An antibody Fv against a DUF7344 domain-containing protein

The target was a DUF7344 domain-containing protein from Haloferacaceae: MAAQGHSGTNRNRVQRVQDVLGDPRRRRVLRELADLPTEQVDFETLADRVAQTAPTDRERLASDLHHIHLPKLADLGVITYDAKHRTITHHTCRVADVLALASEALEHTR

The starting antibody Fv was: VH: QVQLQQSRAELARPGASVKMSCKASGYDFTDHHMQWVKQRPGQALEWIGYINFGNGATKNNQKFKDKATLTADKSSSTAYMQLSSLTSDDSAVYYCARTDDRYGYWGQGTTLTVSS VL: DIVLTQSPAILSVTPGDSVSLSCRASQSVVRSLHWYQQRSHESPRLLITYASQLGSGIPSRFSGNGSGTDFTLNINSVETEDFGMYFCQQSADAPVTFGGGTKLEIK

Backbone model:
């Protein structure tokens, strides 16, 4: 039966989610993506929206988005980052799945 | 290949409701939004809102909040828009669209005529 | 709401002319500005996305430039199939909004 494989896989995935989404900057990126009227946005528009509430200057923020935050979110599967066309696609259903998994795992951490 | 096939033209009386459809061809539509757009003759396009096929989440232009209800059926890959309490101002061509990336997929439009 | 103002409203040209159409946004949309063509009785057709990226299958005589609030669609050597309406659209903020259009007509 595959029940035990499910439990182990979920714990590893929860740890990855906690590692990536434990950073408030990455959570802010997802919040800004959710507020957009379309599933896709260009890099500069996203950077400008995040910069409006960030304490970091625009140039450093853009560098961090490109090199750190967007790649980590893409590795989690919640976005697709096309660096060639400089566009980000938000996968809203995958975010909901990821958050539901994290909530279920918290019930099991006792 | 993505194709968006919309339902046939509708003729309605003031005060009625209509429900029009947009059938998407393709299996990977669960992560995509379907946009709805209104165009009155000789006027600019107006964004109505979108629905996400995968989870049914919607975002509506506040102007259409009480006019348009967006739903979707994942099993048939079909999005629906219901327009309520029709007036002559609702007479227009309505488009469904997926405007992500460089491809811009649009349905052929559904014409709604509201007359007494 | 972000207002997109297109000019001119009507542009009369002879095939072979090169033209520029303007779209100005009431606030910065950065590069989230897109151009569409709509011929009589047809659906909109994407020409340019994100200010300057050519849509799939669109002839290279079409080009776009600009960022922030001022955007231009260029058509080099207008062909007879190019006559019709041209709209800009922004996707930087909700609600999505469209310009009023420029009608490209034969002189």
């Amino acid at each position: 039966m595959a029940a035990q494989g499910h439990s182990g896989t979920n714990r590893n995935r929860v740890q990855r989610v906690q590692d990536v989404l434990g950073d408030p900057r990455r959570r802010r990126v997802l919040r800004e993506l959710a507020d957009l009227p379309t599933e896709q946005v260009d890099f500069e528009t996203l950077a400008d929206r995040v910069a409006q509430t960030a304490p970091t200057d625009r140039e450093r923020l853009a560098s961090d988005l490109h090199h750190i935050h967007l790649p980590k979110l893409a590795d989690l599967g919640v976005i697709t980052y096309d660096a060639k066309h400089r566009t980000i696609t938000h996968h809203t259903c995958r975010v909901a799945d990821v958050l539901a998994l994290a909530s279920e795992a918290l019930e099991h951490t006792r | 290949q993505v194709q968006l096939q919309q339902s046939r033209a509708e003729l309605a009386r003031p005060g009625a409701s209509v429900k029009m459809s947009c059938k998407a061809s393709g299996y990977d539509f669960t992560d995509h939004h379907m946009q709805w757009v209104k165009q009155r003759p000789g006027q600019a396009l107006e964004w109505i809102g979108y629905i996400n096929f995968g989870n049914g989440a919607t975002k509506n232009n506040q102007k259409f909040k009480d006019k348009a209800t967006l739903t979707a059926d994942k099993s048939s890959s079909t999005a629906y828009m219901q327009l309520s309490s029709l007036t002559s101002d609702d007479s227009a061509v309505y488009y469904c669209a997926r405007t992500d990336d460089r491809y811009g997929y649009w349905g052929q439009g559904t014409t709604l005529t509201v007359s007494s | 709401d972000i207002v997109l103002t297109q000019s001119p409203a009507i542009l009369s040209v002879t095939p072979g002319d090169s033209v520029s159409l303007s779209c100005r946004a009431s606030q910065s949309v950065v590069r989230s500005l897109h151009w569409y063509q709509q011929r009589s009785h047809e659906s909109p057709r994407l020409l340019i996305t994100y200010a300057s990226q050519l849509g799939s299958g669109i002839p290279s005589r079409f080009s776009g430039n600009g960022s922030g609030t001022d955007f231009t669609l260029n058509i080099n050597s207008v062909e007879t199939e190019d006559f019709g309406m041209y709209f800009c659209q922004q996707s930087a903020d909700a609600p999505v909004t469209f310009g009023g259009g420029t009608k490209l007509e034969i002189k």

The site centered on a target loop running from Leu36 to Glu39. Beyond it lay a strand carrying Gln40 to Asp42 and a helix carrying Glu44, Thr45 and Arg49, with the stretch from His85 to Arg94 alongside. Antibody residues are labeled VH or VL and numbered sequentially along each chain; unlabeled residues belong to the target. None of these antibodies was made or assayed, so every structure and binding effect is a prediction. Each mutant was compared with the template, the best design up to that point.

The substitution VH R98Y, in CDR-H3, was predicted to stabilize the complex. The arginine had made no steady target contact, and the tyrosine only grazed Glu39. The larger change was at VH Asp31, which traded its salt bridge with Arg94 for packing on His91 and hydrogen bonds to the backbone of Thr92 and Cys93. The benefit may therefore have been indirect, through the seating of neighboring loops. This mutant became the template.

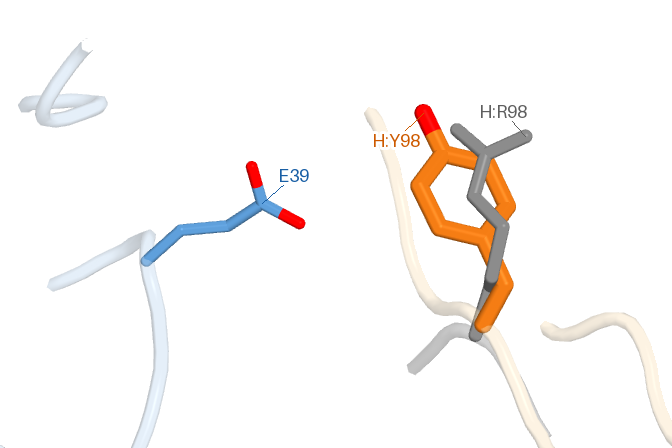
VH R98Y is shown near Glu39, with the old side chain gray, the new one orange and the target blue. Dashes in these pictures mark polar contacts in a single prediction; the text goes by what most predictions agree on, which may be fewer bonds.

With VL A94L, in CDR-L3, predicted binding was greatly reduced. Alanine and leucine both packed on Pro37, but VH Trp47 lost its own contact with that proline, and VH Lys59 came off Leu36. The larger side chain probably crowded a space shared by both antibody chains.

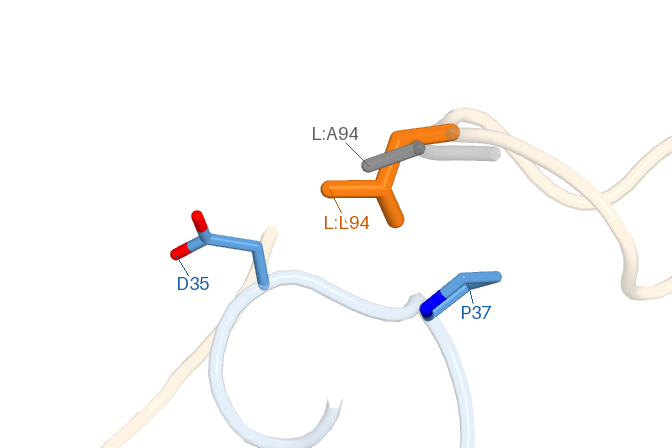
VL A94L is shown with Asp35 and Pro37.

The double mutant VH D31Q and G54D was predicted to bind much worse. VH Asp31 had lain against His91, Thr92 and Cys93, hydrogen bonding to the backbone from Thr92 to Arg94. The longer glutamine made only a hydrogen bond to Arg94. The new VH Asp54 packed on Cys93, which glycine had merely brushed. Losing the backbone grip was a plausible cause, though the substitutions were not tried separately.

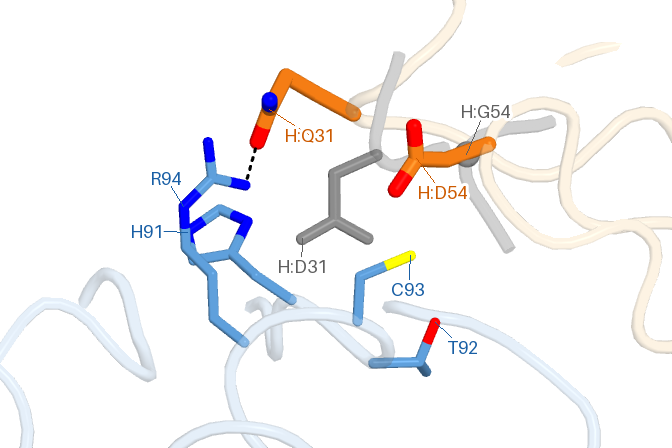
VH D31Q and G54D are shown with His91, Thr92, Cys93 and Arg94.

Combining VH Y50L and G54Y in CDR-H2 was predicted to be harmful. The ring of VH Tyr50 had packed on Pro37, whereas leucine hardly reached it, and VH Trp47 lost the proline too. VH Tyr54 gained contact with Cys93 as VH Asn55 lost it. Aromatic faces pair well with proline rings, so uncovering Pro37 may have been the cost.

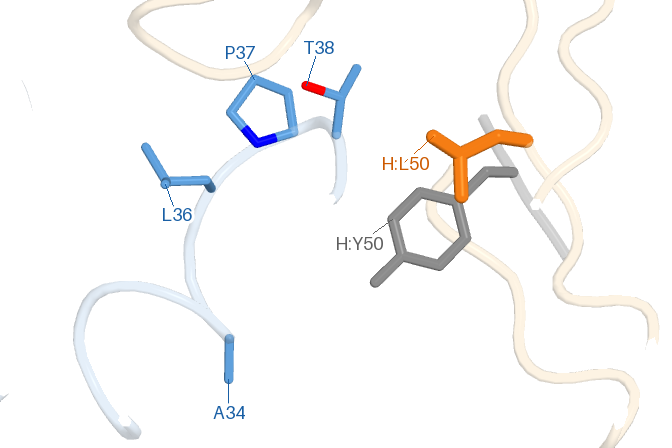
VH Y50L is shown with Ala34, Leu36, Pro37 and Thr38.

VH A57V left predicted binding essentially unchanged. Neither side chain made steady contact with the target, which probably explained the tolerance. VH Gln35 gained a hydrogen bond to the Pro37 backbone without evident benefit, and the template stayed as it was.

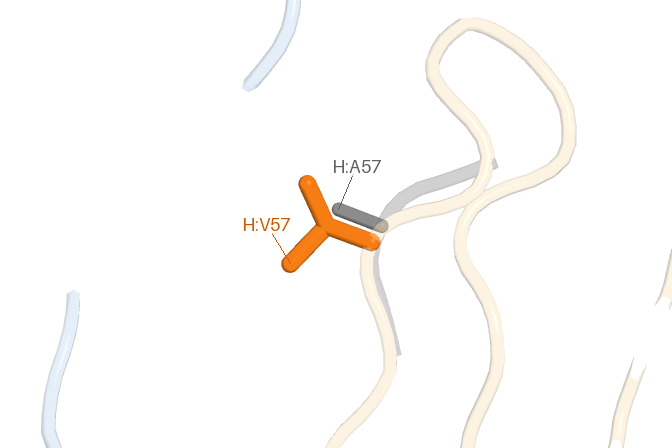
VH A57V is shown with no target residue close enough to draw.

The mutant carrying VL V30L and D93R was predicted to bind more weakly. VL Val30 had packed on Glu44, Thr45 and Asp48, and leucine shifted along the helix to Asp48 and Arg49. VL Asp93 had formed a salt bridge with Arg49, while arginine only skimmed Pro37 and Gln52. Either the shifted packing or the reversed charge could have been responsible.

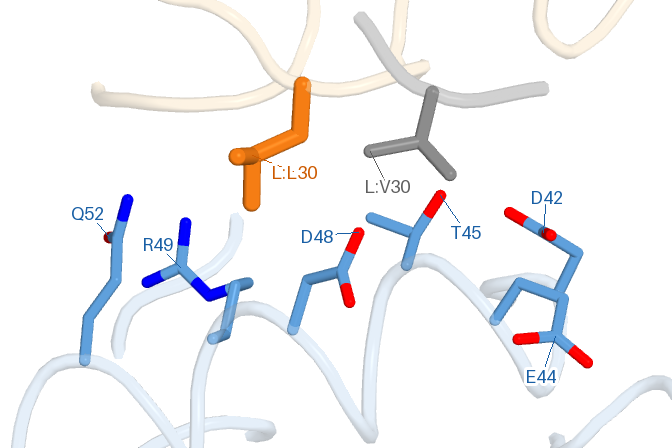
VL V30L is shown with Asp42, Glu44, Thr45, Asp48, Arg49 and Gln52.

VH Y98D was predicted to destabilize the complex severely. The tyrosine's light touch on Glu39 disappeared, VH His32 lost its hydrogen bond to Glu39, and VH Asp31 lost its bond to the Arg94 backbone. A carboxylate near Glu39 may have been unwelcome, and the ring may also have been supporting CDR-H1.

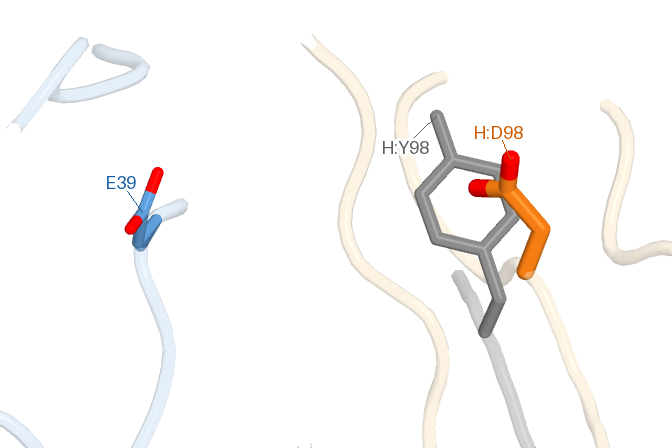
VH Y98D is shown near Glu39.

Predicted binding was reduced when VH T30P was paired with VL D93F. The threonine had been in slight contact with Cys93, and proline made no steady contact. Phenylalanine replaced the Arg49 salt bridge with glancing contacts to Pro37 and Arg49. VH His32 and VH His33 also lost hydrogen bonds to Glu39, suggesting that proline may have distorted CDR-H1, though its effect was not isolated.

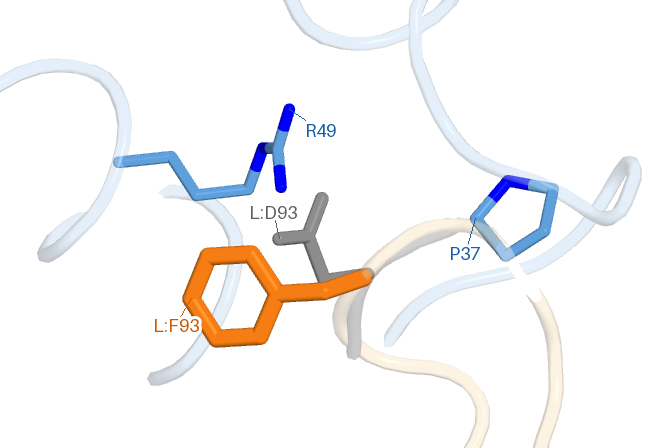
VL D93F is shown with Pro37 and Arg49.

VL S32N, in CDR-L1, was predicted to bind worse. Like serine, asparagine hydrogen bonded to Asp42 and Thr45, and it added a bond to the Asp42 backbone, while VL Val30 slipped off Asp48. The contacts did not clearly explain the result, although the larger amide may have fitted less comfortably.

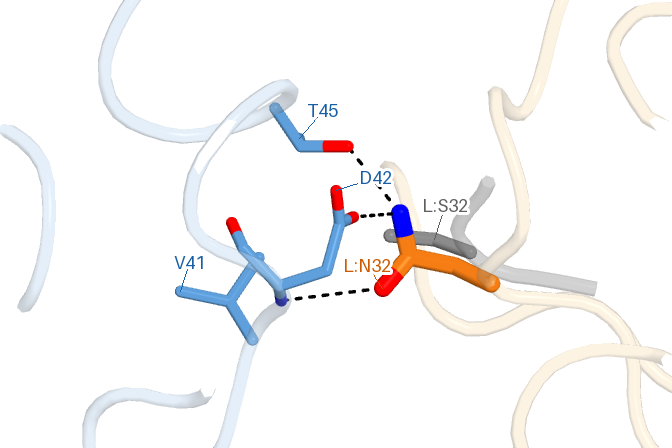
VL S32N is shown with Val41, Asp42 and Thr45.

VH D31T, together with the reversion VH Y98R, was predicted to be very harmful. Threonine kept none of the aspartate's contacts from His91 to Arg94 and only brushed Glu39. The arginine again had no steady partner, and VH His32 lost its bond to Glu39. The damage was consistent with both positions helping to seat CDR-H1.

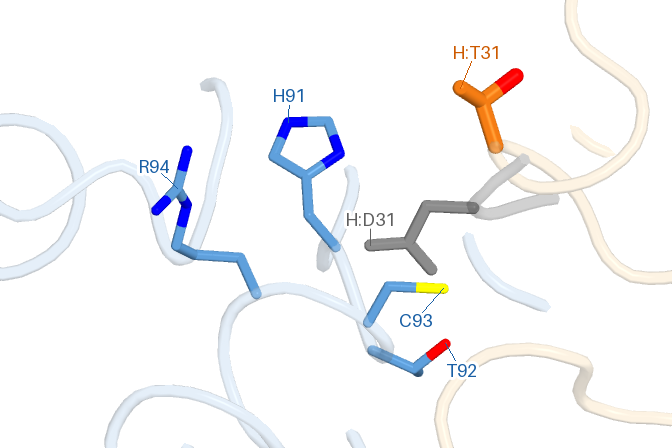
VH D31T is shown with His91, Thr92, Cys93 and Arg94.

The mutant with VL V30A and Y50W was predicted to bind more tightly. Alanine still packed on Glu44 and Thr45 but gave up Asp48, and the neighboring VL Val29 gained a backbone hydrogen bond to Thr45. Tryptophan covered Gln40, Val41, Asp42 and Thr87 as tyrosine had, without the hydroxyl's bonds to the target backbone. A closer approach to the helix or a broader ring on the strand could have helped. Both substitutions entered the template.

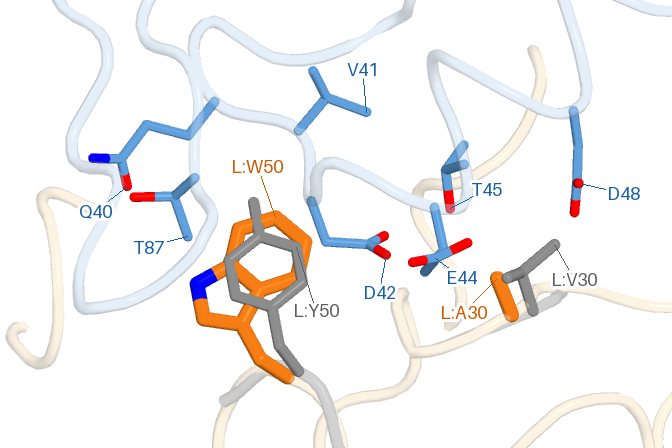
VL Y50W and V30A are shown with Gln40, Val41, Asp42, Glu44, Thr45, Asp48 and Thr87.

Introducing VH H32N and VL S32G was predicted to destabilize the complex greatly. Asparagine preserved the histidine's hydrogen bond to Glu39 but not its packing. Glycine lost the serine's hydrogen bonds to Asp42 and Thr45 and was left in marginal contact. Each loss may have contributed.

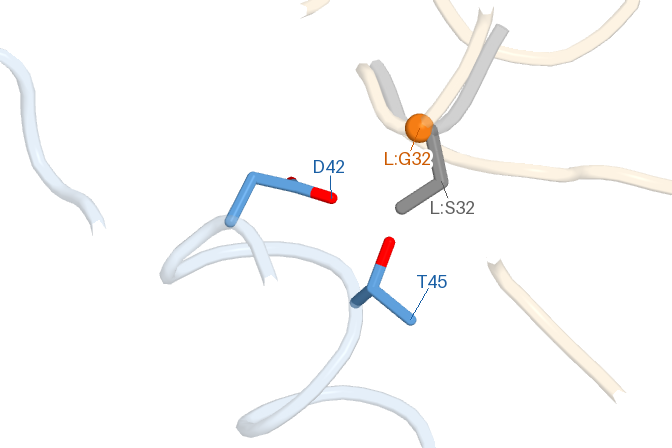
VL S32G is shown with Asp42 and Thr45.

The pair VH K59D and Y98G was predicted to bind far more weakly. The lysine had packed on Asp35 and Leu36, the tyrosine had grazed Glu39, and neither replacement held any steady contact. Aspartate may have been repelled by Asp35, while glycine removed any support the ring had provided.

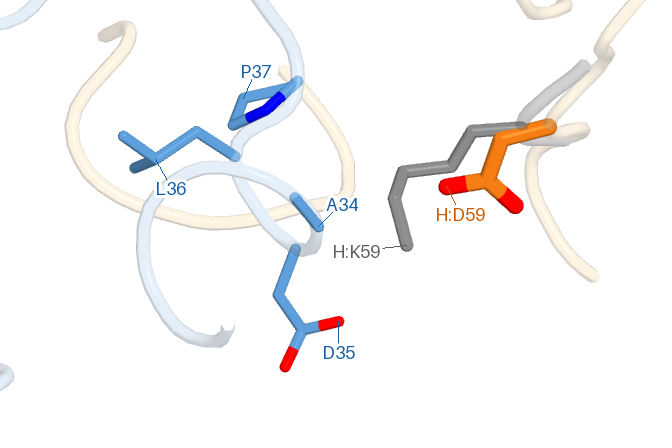
VH K59D is shown with Ala34, Asp35, Leu36 and Pro37.

With VH H33R and D100H, predicted binding was improved. Arginine retained the histidine's packing on Thr38 and Glu39 and its backbone bond to Glu39. It also reached further, hydrogen bonding to His90 and the backbone of Leu33, Leu36 and Thr38, a natural role for a guanidinium among carbonyls. VH Asp100 had scarcely touched Gln40, whereas histidine packed on it and hydrogen bonded to Glu39. VH Tyr98 now bonded to Glu39 as well. Removing a negative charge near that glutamate may have helped, but the credit could not be divided. Both substitutions were carried forward.

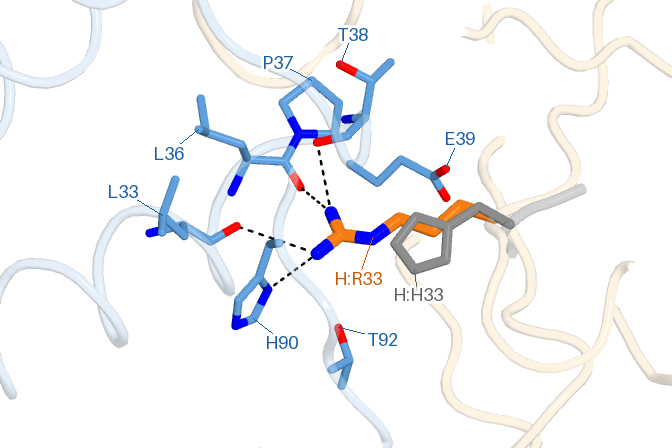
VH H33R is shown with Leu33, Leu36, Pro37, Thr38, Glu39, His90 and Thr92.

VH R33F with VL D93Y was predicted to be harmless, binding about as well as the template. Phenylalanine lost the arginine's side-chain hydrogen bonds but packed on Thr38, Glu39 and Thr92. Tyrosine exchanged the salt bridge for packing on Arg49 and a hydrogen bond to Gln52. New packing may have compensated at each position, or one substitution may have offset the other. The template was retained.

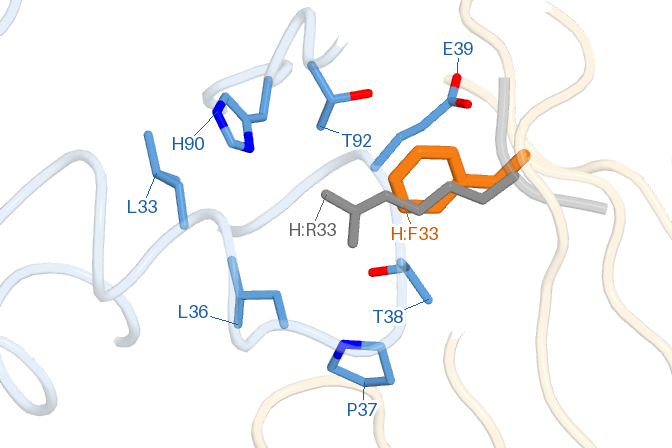
VH R33F is shown with Leu33, Leu36, Pro37, Thr38, Glu39, His90 and Thr92.

The best design thus carried VH H33R, R98Y and D100H with VL V30A and Y50W. It was predicted to bind far better than the starting Fv, with a confidently modeled interface: VH: QVQLQQSRAELARPGASVKMSCKASGYDFTDHRMQWVKQRPGQALEWIGYINFGNGATKNNQKFKDKATLTADKSSSTAYMQLSSLTSDDSAVYYCAYTHDRYGYWGQGTTLTVSS VL: DIVLTQSPAILSVTPGDSVSLSCRASQSVARSLHWYQQRSHESPRLLITWASQLGSGIPSRFSGNGSGTDFTLNINSVETEDFGMYFCQQSADAPVTFGGGTKLEIK

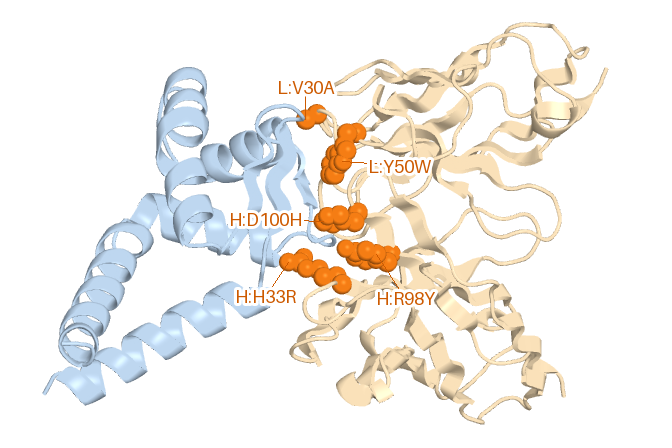
The final complex is shown with the target pale blue, the antibody pale orange and the substituted side chains as orange spheres.

Overall, the predictions favored a close fit around the central loop. Pro37 was best enclosed by the aromatic VH Trp47 and VH Tyr50, with VL Val96 and a small VL Ala94. Glu39 was best met by neutral rings able to donate hydrogen bonds, namely VH His32, VH Tyr98 and VH His100. A large side chain at VH 33 suited the same loop, either arginine or, alongside VL Tyr93, phenylalanine.

On the flanks, the predictions favored VH Asp31 against the backbone of Thr92 and Cys93, VH Lys59 beside Asp35, and the compact hydroxyl of VL Ser32 at Asp42 and Thr45. They also favored VL Ala30 on the helix paired with VL Trp50 on the strand, and aspartate or possibly tyrosine at VL 93 facing Arg49. They argued against extra bulk at VL 94 or VL 32 and against aspartate at VH 98. Less certainly, since these changes came in pairs, they disfavored replacing VH Asp31, putting proline at VH 30, or reversing the charges that faced Asp35 and Arg49.